The target was the DUF7660 domain-containing protein from Flavobacterium magnum.

Target sequence: MDTRIEATKNIRTRQDFIVFLNELLLEYRANGPEWENNNLENFLSALADCAEGIDGFYANTQPQMNAEEASWKIFADILMSARIYE

Starting nanobody, numbered sequentially along its chain: QVQLQESGGGLVQAGGSLRLSCAASERDENVIGIGWFRQAPGREREFLAQITRIIGSTYYAESVKDRTTISRDNAKNTVYLEMNNLNADDTGIYFCAALVLGEGFGEEEYKYWGQGTQVTVSS

A model of the two together, with the target as the first chain:
């Protein structure tokens, strides 16, 4: 079960994304050592890889999503995935 | 403005469970979570649990995490607190509060508070 889909499903606006980032900070403070990518270099590398592969993720999980249309939800999905990308 | 209303309090037998509800009446775009607190007579208010609004991450005070669950139903705009294996020390007024984004990144505070609901644990 991929709870990351549930976490970002209601992100539509810039304000939603701001709230999301603050929640992500709280998660990092509480559980950051559990992230696969818990330092800046690894996280930035993971962001790039997740952005490249997000179309495959959507094809498998949310086929209505278009990875070519930038949105606050897509940015949030990339951020959520980068925590654990290997 | 966020208005919060707790419900589900009352008399509970020792060893029993409680299930409290926190209904929010309006939205504030800066609300990032809901927390539960309690206050026993003559003591300071104590944090119990928190759930965040978008991601839904949960956080628990160490003293209660083994018997406490916070959850939400976004369709009803309601957050729940369940606590098992109650004892007399769990007696007090239980409050929910809205965690609100502050002025700077990573700054937040509990700004809106409910009126509280009394929980009394009998032996």
């Amino acid at each position: 079960m991929d709870t990351r889909i549930e976490a970002t499903k209601n992100i539509r606006t810039r304000q939603d994304f701001i709230v999301f980032l603050n929640e992500l900070l709280l998660e990092y403070r509480a559980n950051g050592p559990e992230w696969e990518n818990n330092n800046l270099e690894n996280f930035l590398s993971a962001l790039a890889d997740c952005a490249e592969g997000i179309d495959g993720f959507y094809a498998n999980t949310q086929p209505q999503m278009n990875a070519e249309e930038a949105s606050w939800k897509i940015f949030a999905d990339i951020l959520m995935s980068a925590r654990i990308y290997e | 403005q966020v208005q919060l209303q707790e419900s589900g309090g009352g008399l509970v037998q020792a060893g029993g469970s409680l299930r409290l509800s926190c209904a929010a009446s309006e939205r504030d775009e800066n609300v990032i979570g809901i927390g539960w607190f309690r206050q026993a007579p003559g003591r300071e208010r104590e944090f119990l649990a928190q759930i965040t609004r978008i991601i839904g991450s949960t956080y628990y005070a160490e003293s209660v995490k083994d018997r406490t669950t916070i959850s939400r139903d976004n369709a009803k705009n309601t957050v729940y607190l369940e606590m098992n294996n109650l004892n007399a020390d769990d007696t007090g007024i239980y409050f929910c509060a809205a965690l609100v984004l502050g002025e700077g990144f990573g700054e937040e505070e509990y700004k809106y508070w409910g009126q509280g609901t009394q929980v009394t644990v009998s032996s």

All structures and binding changes described here were predicted by computation, not observed in experiments.

## Trial 1: Position 53

Isoleucine in place of Arg53, in the binder's CDR2, left predicted affinity about the same. Both residues hydrogen-bonded to the target's Glu23 through the backbone, which probably explains why the side chain could be swapped. The starting design remained the reference, the design to beat.

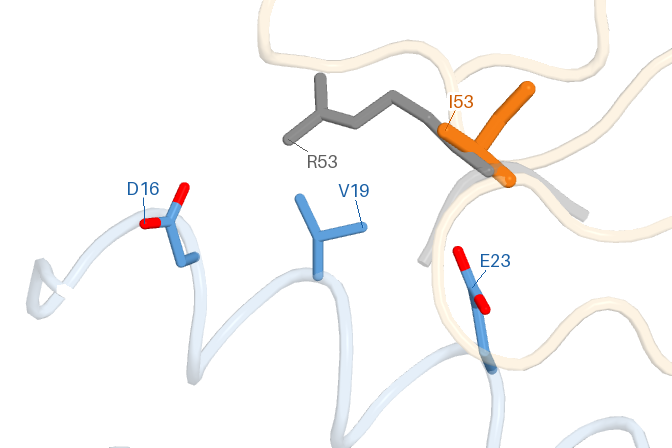
Isoleucine in place of Arg53 near target Asp16, Val19 and Glu23, with the old side chain gray, the new one orange and target residues blue. The close-ups each come from a single predicted structure, whose polar contacts are dashed; only those that persist from model to model count as bonds in the text.

## Trial 2: Positions 32 and 55

With leucine in place of both Ile32 in CDR1 and Ile55 in CDR2, the design ranked level with the reference, and neither mutation was kept. Position 32 held on to target Val19 and added Asn22. Position 55 traded target Ala7 and Leu24 for Glu27 but stayed against Phe20, Glu23 and Met80. Moving the branch in these hydrophobic side chains reshuffled the packing without evident benefit.

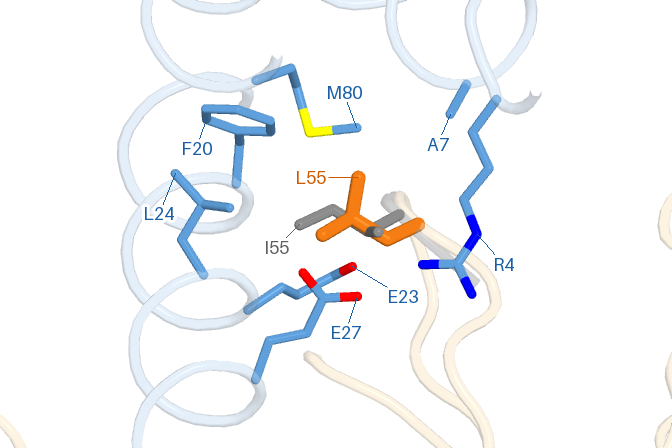
Leucine in place of Ile55, with target residues including Phe20, Leu24, Glu27 and Met80.

## Trial 3: Position 105

Aspartate in place of Phe105, in CDR3, made no real difference to the modelled interaction. The ring had rested on target Leu21, Asn22 and Leu25, whereas aspartate found no lasting partner. That hydrophobic contact apparently contributed less than its appearance suggested. Phe105 stayed.

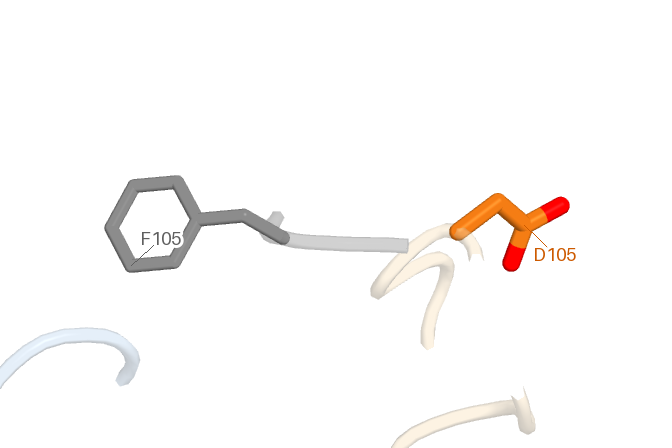
Aspartate in place of Phe105, with the old binder overlaid on the new pose and no target residue near enough to draw.

## Trial 4: Positions 55 and 105

Leucine in place of Ile55, paired with proline in place of Phe105, gave neither a predicted gain nor a loss. Leu55 kept the original contacts except target Ala7, while Pro105 only grazed target Asn22 and Leu25. Again the ring looked dispensable, and the reference stood.

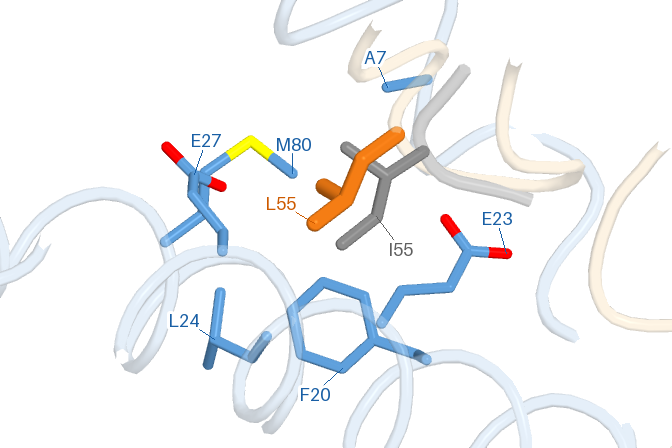
Leucine in place of Ile55, among target residues including Ala7, Phe20, Leu24 and Met80.

## Trial 5: Positions 57 and 108

Threonine in place of Ser57 in CDR2 and glutamine in place of Glu108 in CDR3 raised predicted affinity. Both mutations entered the reference.

Serine had hardly reached target Glu27, but threonine hydrogen-bonded to it and packed against it. Its extra methyl group may have added surface while steadying the hydroxyl. Position 108 lost its salt bridge to target Arg29 and merely brushed Leu26, and the binder's Tyr59 lost its hydrogen bond to the backbone of target Glu27. Thr57 was the more obvious source of the gain, though the mutations were not tested separately.

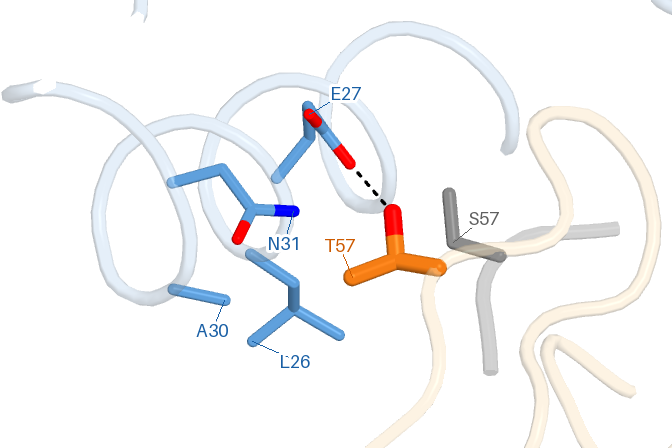
Threonine in place of Ser57, beside target Leu26, Glu27, Ala30 and Asn31.

## Trial 6: Position 29

Leucine in place of Glu29, in CDR1, ranked about the same and was set aside. Either side chain lay against target Gln15, suggesting that this contact did not depend on a negative charge.

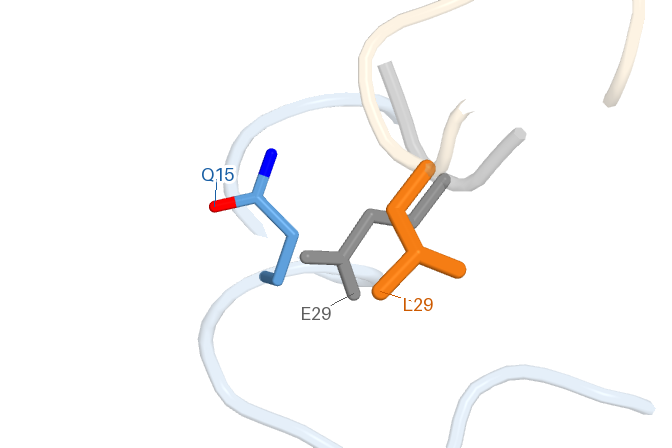
Leucine in place of Glu29, next to target Gln15.

## Trial 7: Positions 55 and 107

With leucine in place of Ile55 and threonine in place of Glu107 in CDR3, the modelled interaction got weaker, so both were dropped. Leu55 had the same target partners as isoleucine, and neither residue at 107 made a persistent contact. The binder's Ile32 slipped off target Asn22 and Glu23, but that had also happened in trial 6 without penalty. The contacts did not explain this loss.

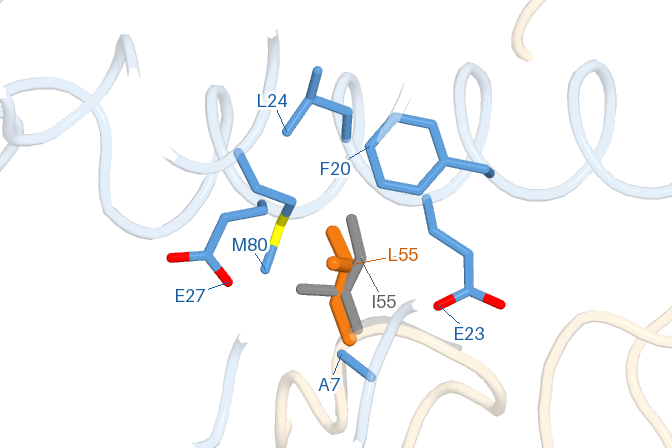
Leucine in place of Ile55, shown with target residues including Phe20, Glu23, Leu24 and Met80.

## Trial 8: Position 105

Leucine in place of Phe105 left the ranking essentially unchanged and was not adopted. Although still hydrophobic, the smaller side chain did not maintain the ring's contacts with target Leu21, Asn22 and Leu25. As with aspartate, leaving that patch had little predicted cost.

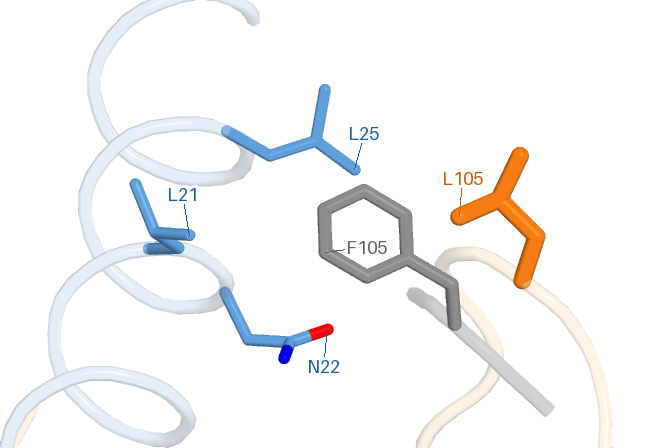
Leucine in place of Phe105, with target Leu21, Asn22 and Leu25.

## Trial 9: Position 105

With proline in place of Phe105, this time alone, predicted affinity held steady. Proline made no stable contact, although the neighboring Gly106 gained a backbone hydrogen bond to target Arg29. Charged, aliphatic and rigid replacements had now all been tolerated, and the reference kept phenylalanine.

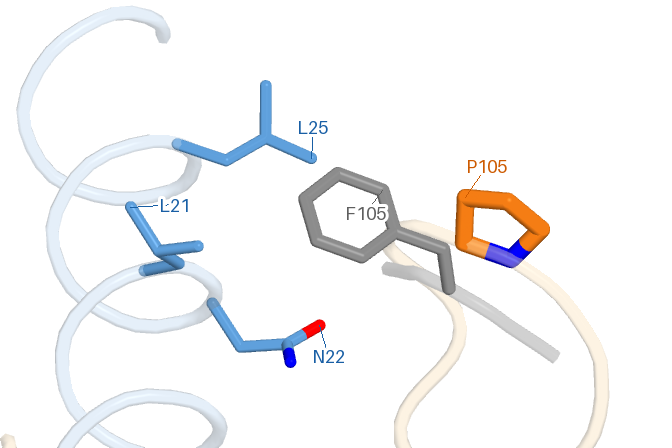
Proline in place of Phe105, with target Leu21, Asn22 and Leu25.

## Trial 10: Positions 32 and 54

Valine in place of Ile32 in CDR1 and lysine in place of Ile54 in CDR2 produced a predicted gain, and this became the reference.

The shorter Val32 retained target Glu23 but gave up Val19 and Asn22. Lys54 preserved the packing on target Val19, Phe20 and Glu23, along with the backbone hydrogen bond to Glu23, and extended to Ala7 and Ile11. Lysine carries its charge at the end of a long hydrocarbon stem, so it may have helped through reach. The binder's Gln108 also gained a hydrogen bond to target Asn22. Neither mutation could be credited alone.

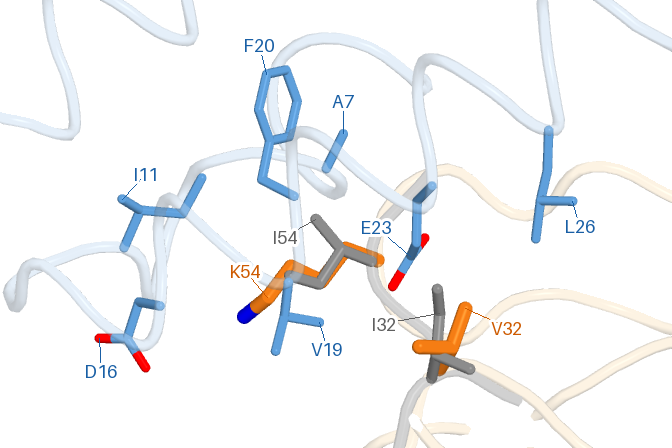
Lysine in place of Ile54 and valine in place of Ile32, with target residues including Ala7, Ile11, Val19 and Glu23.

## Trial 11: Positions 99 and 106

Phenylalanine in place of Leu99 and aspartate in place of Gly106, both in CDR3, ranked alongside the reference and were not retained. The larger Phe99 turned a glancing contact with target Leu26 into real packing, while Asp106 had no steady partner. Binder Glu103 formed a salt bridge with target Arg29, but binder Leu101 and Gln108 lost their interactions with target Asn22. These changes may have cancelled out.

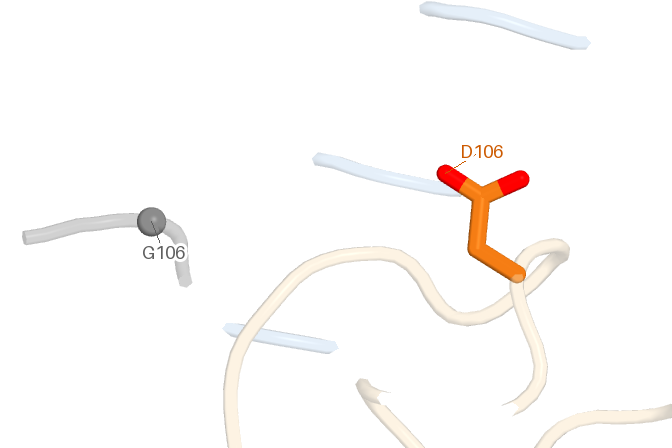
Aspartate in place of Gly106, with the old binder overlaid on the new pose and no target residue within drawing range.

## Trial 12: Position 53

Isoleucine in place of Arg53, tried on the current reference, made the modelled interaction stronger and was carried forward. Arginine had only skimmed target Val19 and Glu23, and isoleucine only skimmed Glu23, so the contacts offered no explanation. The same mutation had been neutral in trial 1. Perhaps removing a positive charge mattered more with Lys54 next door, though other positions had changed too.

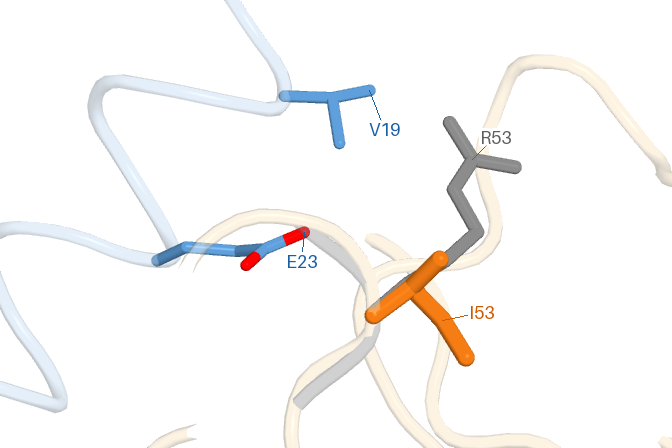
Isoleucine in place of Arg53, near target Val19 and Glu23.

## Trial 13: Positions 50 and 108

Isoleucine in place of Gln50 in CDR2 and phenylalanine in place of Gln108 in CDR3 brought no appreciable predicted change. Position 50 lost a faint contact with target Leu26. Phe108 spread over target Asn22, Leu25 and Leu26 but could not make glutamine's hydrogen bond to Asn22, possibly an even trade. The reference stayed as it was.

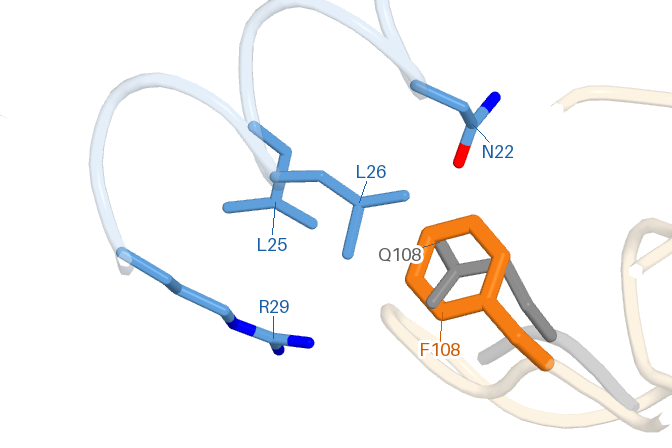
Phenylalanine in place of Gln108, with target Asn22, Leu25, Leu26 and Arg29.

## Trial 14: Positions 53 and 57

Arginine in place of both Ile53 and Thr57, in CDR2, caused a large predicted loss and was rejected. The binder could not be placed reliably on the target, so there were no new contacts to interpret. Arg53 undid the favorable mutation of trial 12. Arg57 replaced a compact residue that had hydrogen-bonded to target Glu27, and may have been too bulky there despite its complementary charge.

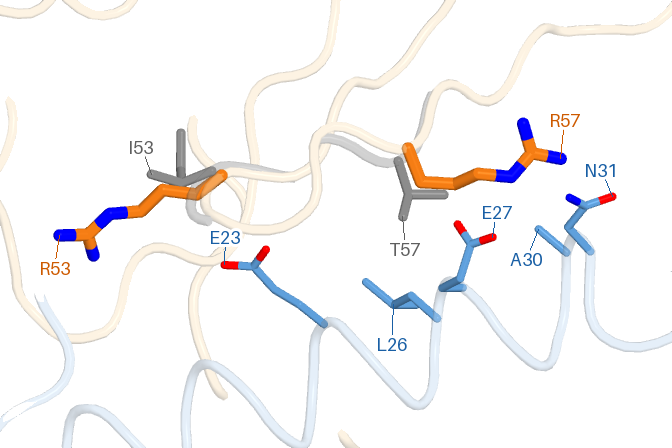
Arginine in place of Thr57 and Ile53, with target residues including Glu23, Leu26 and Glu27.

## Trial 15: Positions 31 and 108

With leucine in place of Val31 in CDR1 and proline in place of Gln108 in CDR3, the design ranked better and became the reference.

Leu31, like valine, made only marginal contact with target Val19. Pro108 gave up the hydrogen bond to target Asn22 and the packing on Leu26, but the binder's adjacent Glu107 gained a salt bridge with target Arg29. Proline restricts the backbone and might have positioned that glutamate, although its effect was not isolated from that of Leu31.

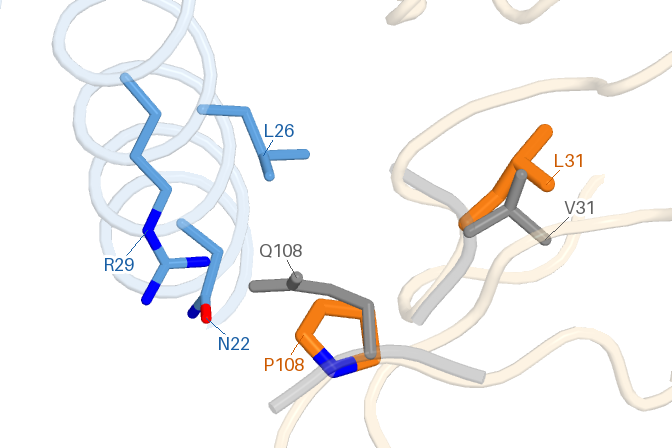
Proline in place of Gln108 and leucine in place of Val31, with target Asn22, Leu26 and Arg29.

## Trial 16: Positions 56 and 101

With leucine in place of Gly56 in CDR2 and phenylalanine in place of Leu101 in CDR3, predicted affinity fell sharply, and both were discarded. Position 56 scarcely met target Glu23 before or after. Position 101 kept target Asn22 but shifted from Val19 to Leu26, and binder Lys54 lost target Ile11. Glycine may have allowed a loop shape that leucine resisted, or the ring may have fitted poorly; this trial could not distinguish the two.

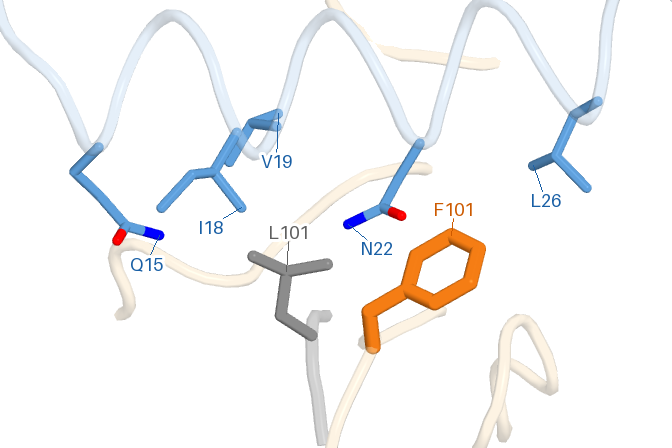
Phenylalanine in place of Leu101, with target residues including Val19, Asn22 and Leu26.

## What the predictions favored

The best design came from trial 15 and ranked far better than the start. Its mutated residues were Leu31, Val32, Ile53, Lys54, Thr57 and Pro108.

Final sequence: QVQLQESGGGLVQAGGSLRLSCAASERDENLVGIGWFRQAPGREREFLAQITIKIGTTYYAESVKDRTTISRDNAKNTVYLEMNNLNADDTGIYFCAALVLGEGFGEPEYKYWGQGTQVTVSS

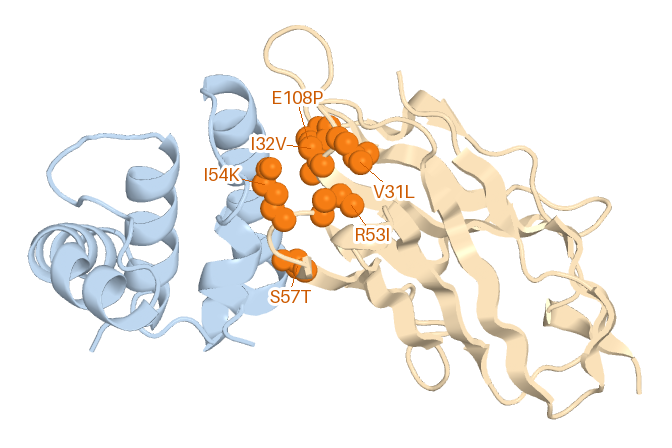
The whole final complex, with the target pale blue, the binder pale orange and side chains that differ from the start as orange spheres.

The predictions favored an interface centered on CDR2, against a largely helical face of the target. Target Glu23 took hydrogen bonds from binder Thr52 and the backbone of residues 54 and 55. Around it, the preferred binder had a long side chain at 54 reaching target Ala7 and Ile11, a branched hydrophobic one at 55 against target Phe20, Leu24 and Met80, and a small hydroxyl-bearing one at 57 for target Glu27. In that setting, isoleucine outranked arginine at 53.

Outside CDR2, the favored design placed the aliphatic Leu101 on target Val19 and Asn22, and the acidic Glu107 opposite target Arg29. Binder Glu29 and Asn30 met target Gln15, and framework Asn74 hydrogen-bonded to target Glu6. Position 105 tolerated every replacement tried, and designs adding aromatic packing at 99 or 108 brought no net predicted gain.

The mutations to avoid were seen only in pairs: leucine at 55 with threonine at 107 and, much more strongly, arginines at 53 and 57, or leucine at 56 with phenylalanine at 101. The predictions therefore favored keeping 56 and 57 small, 101 aliphatic and 107 acidic.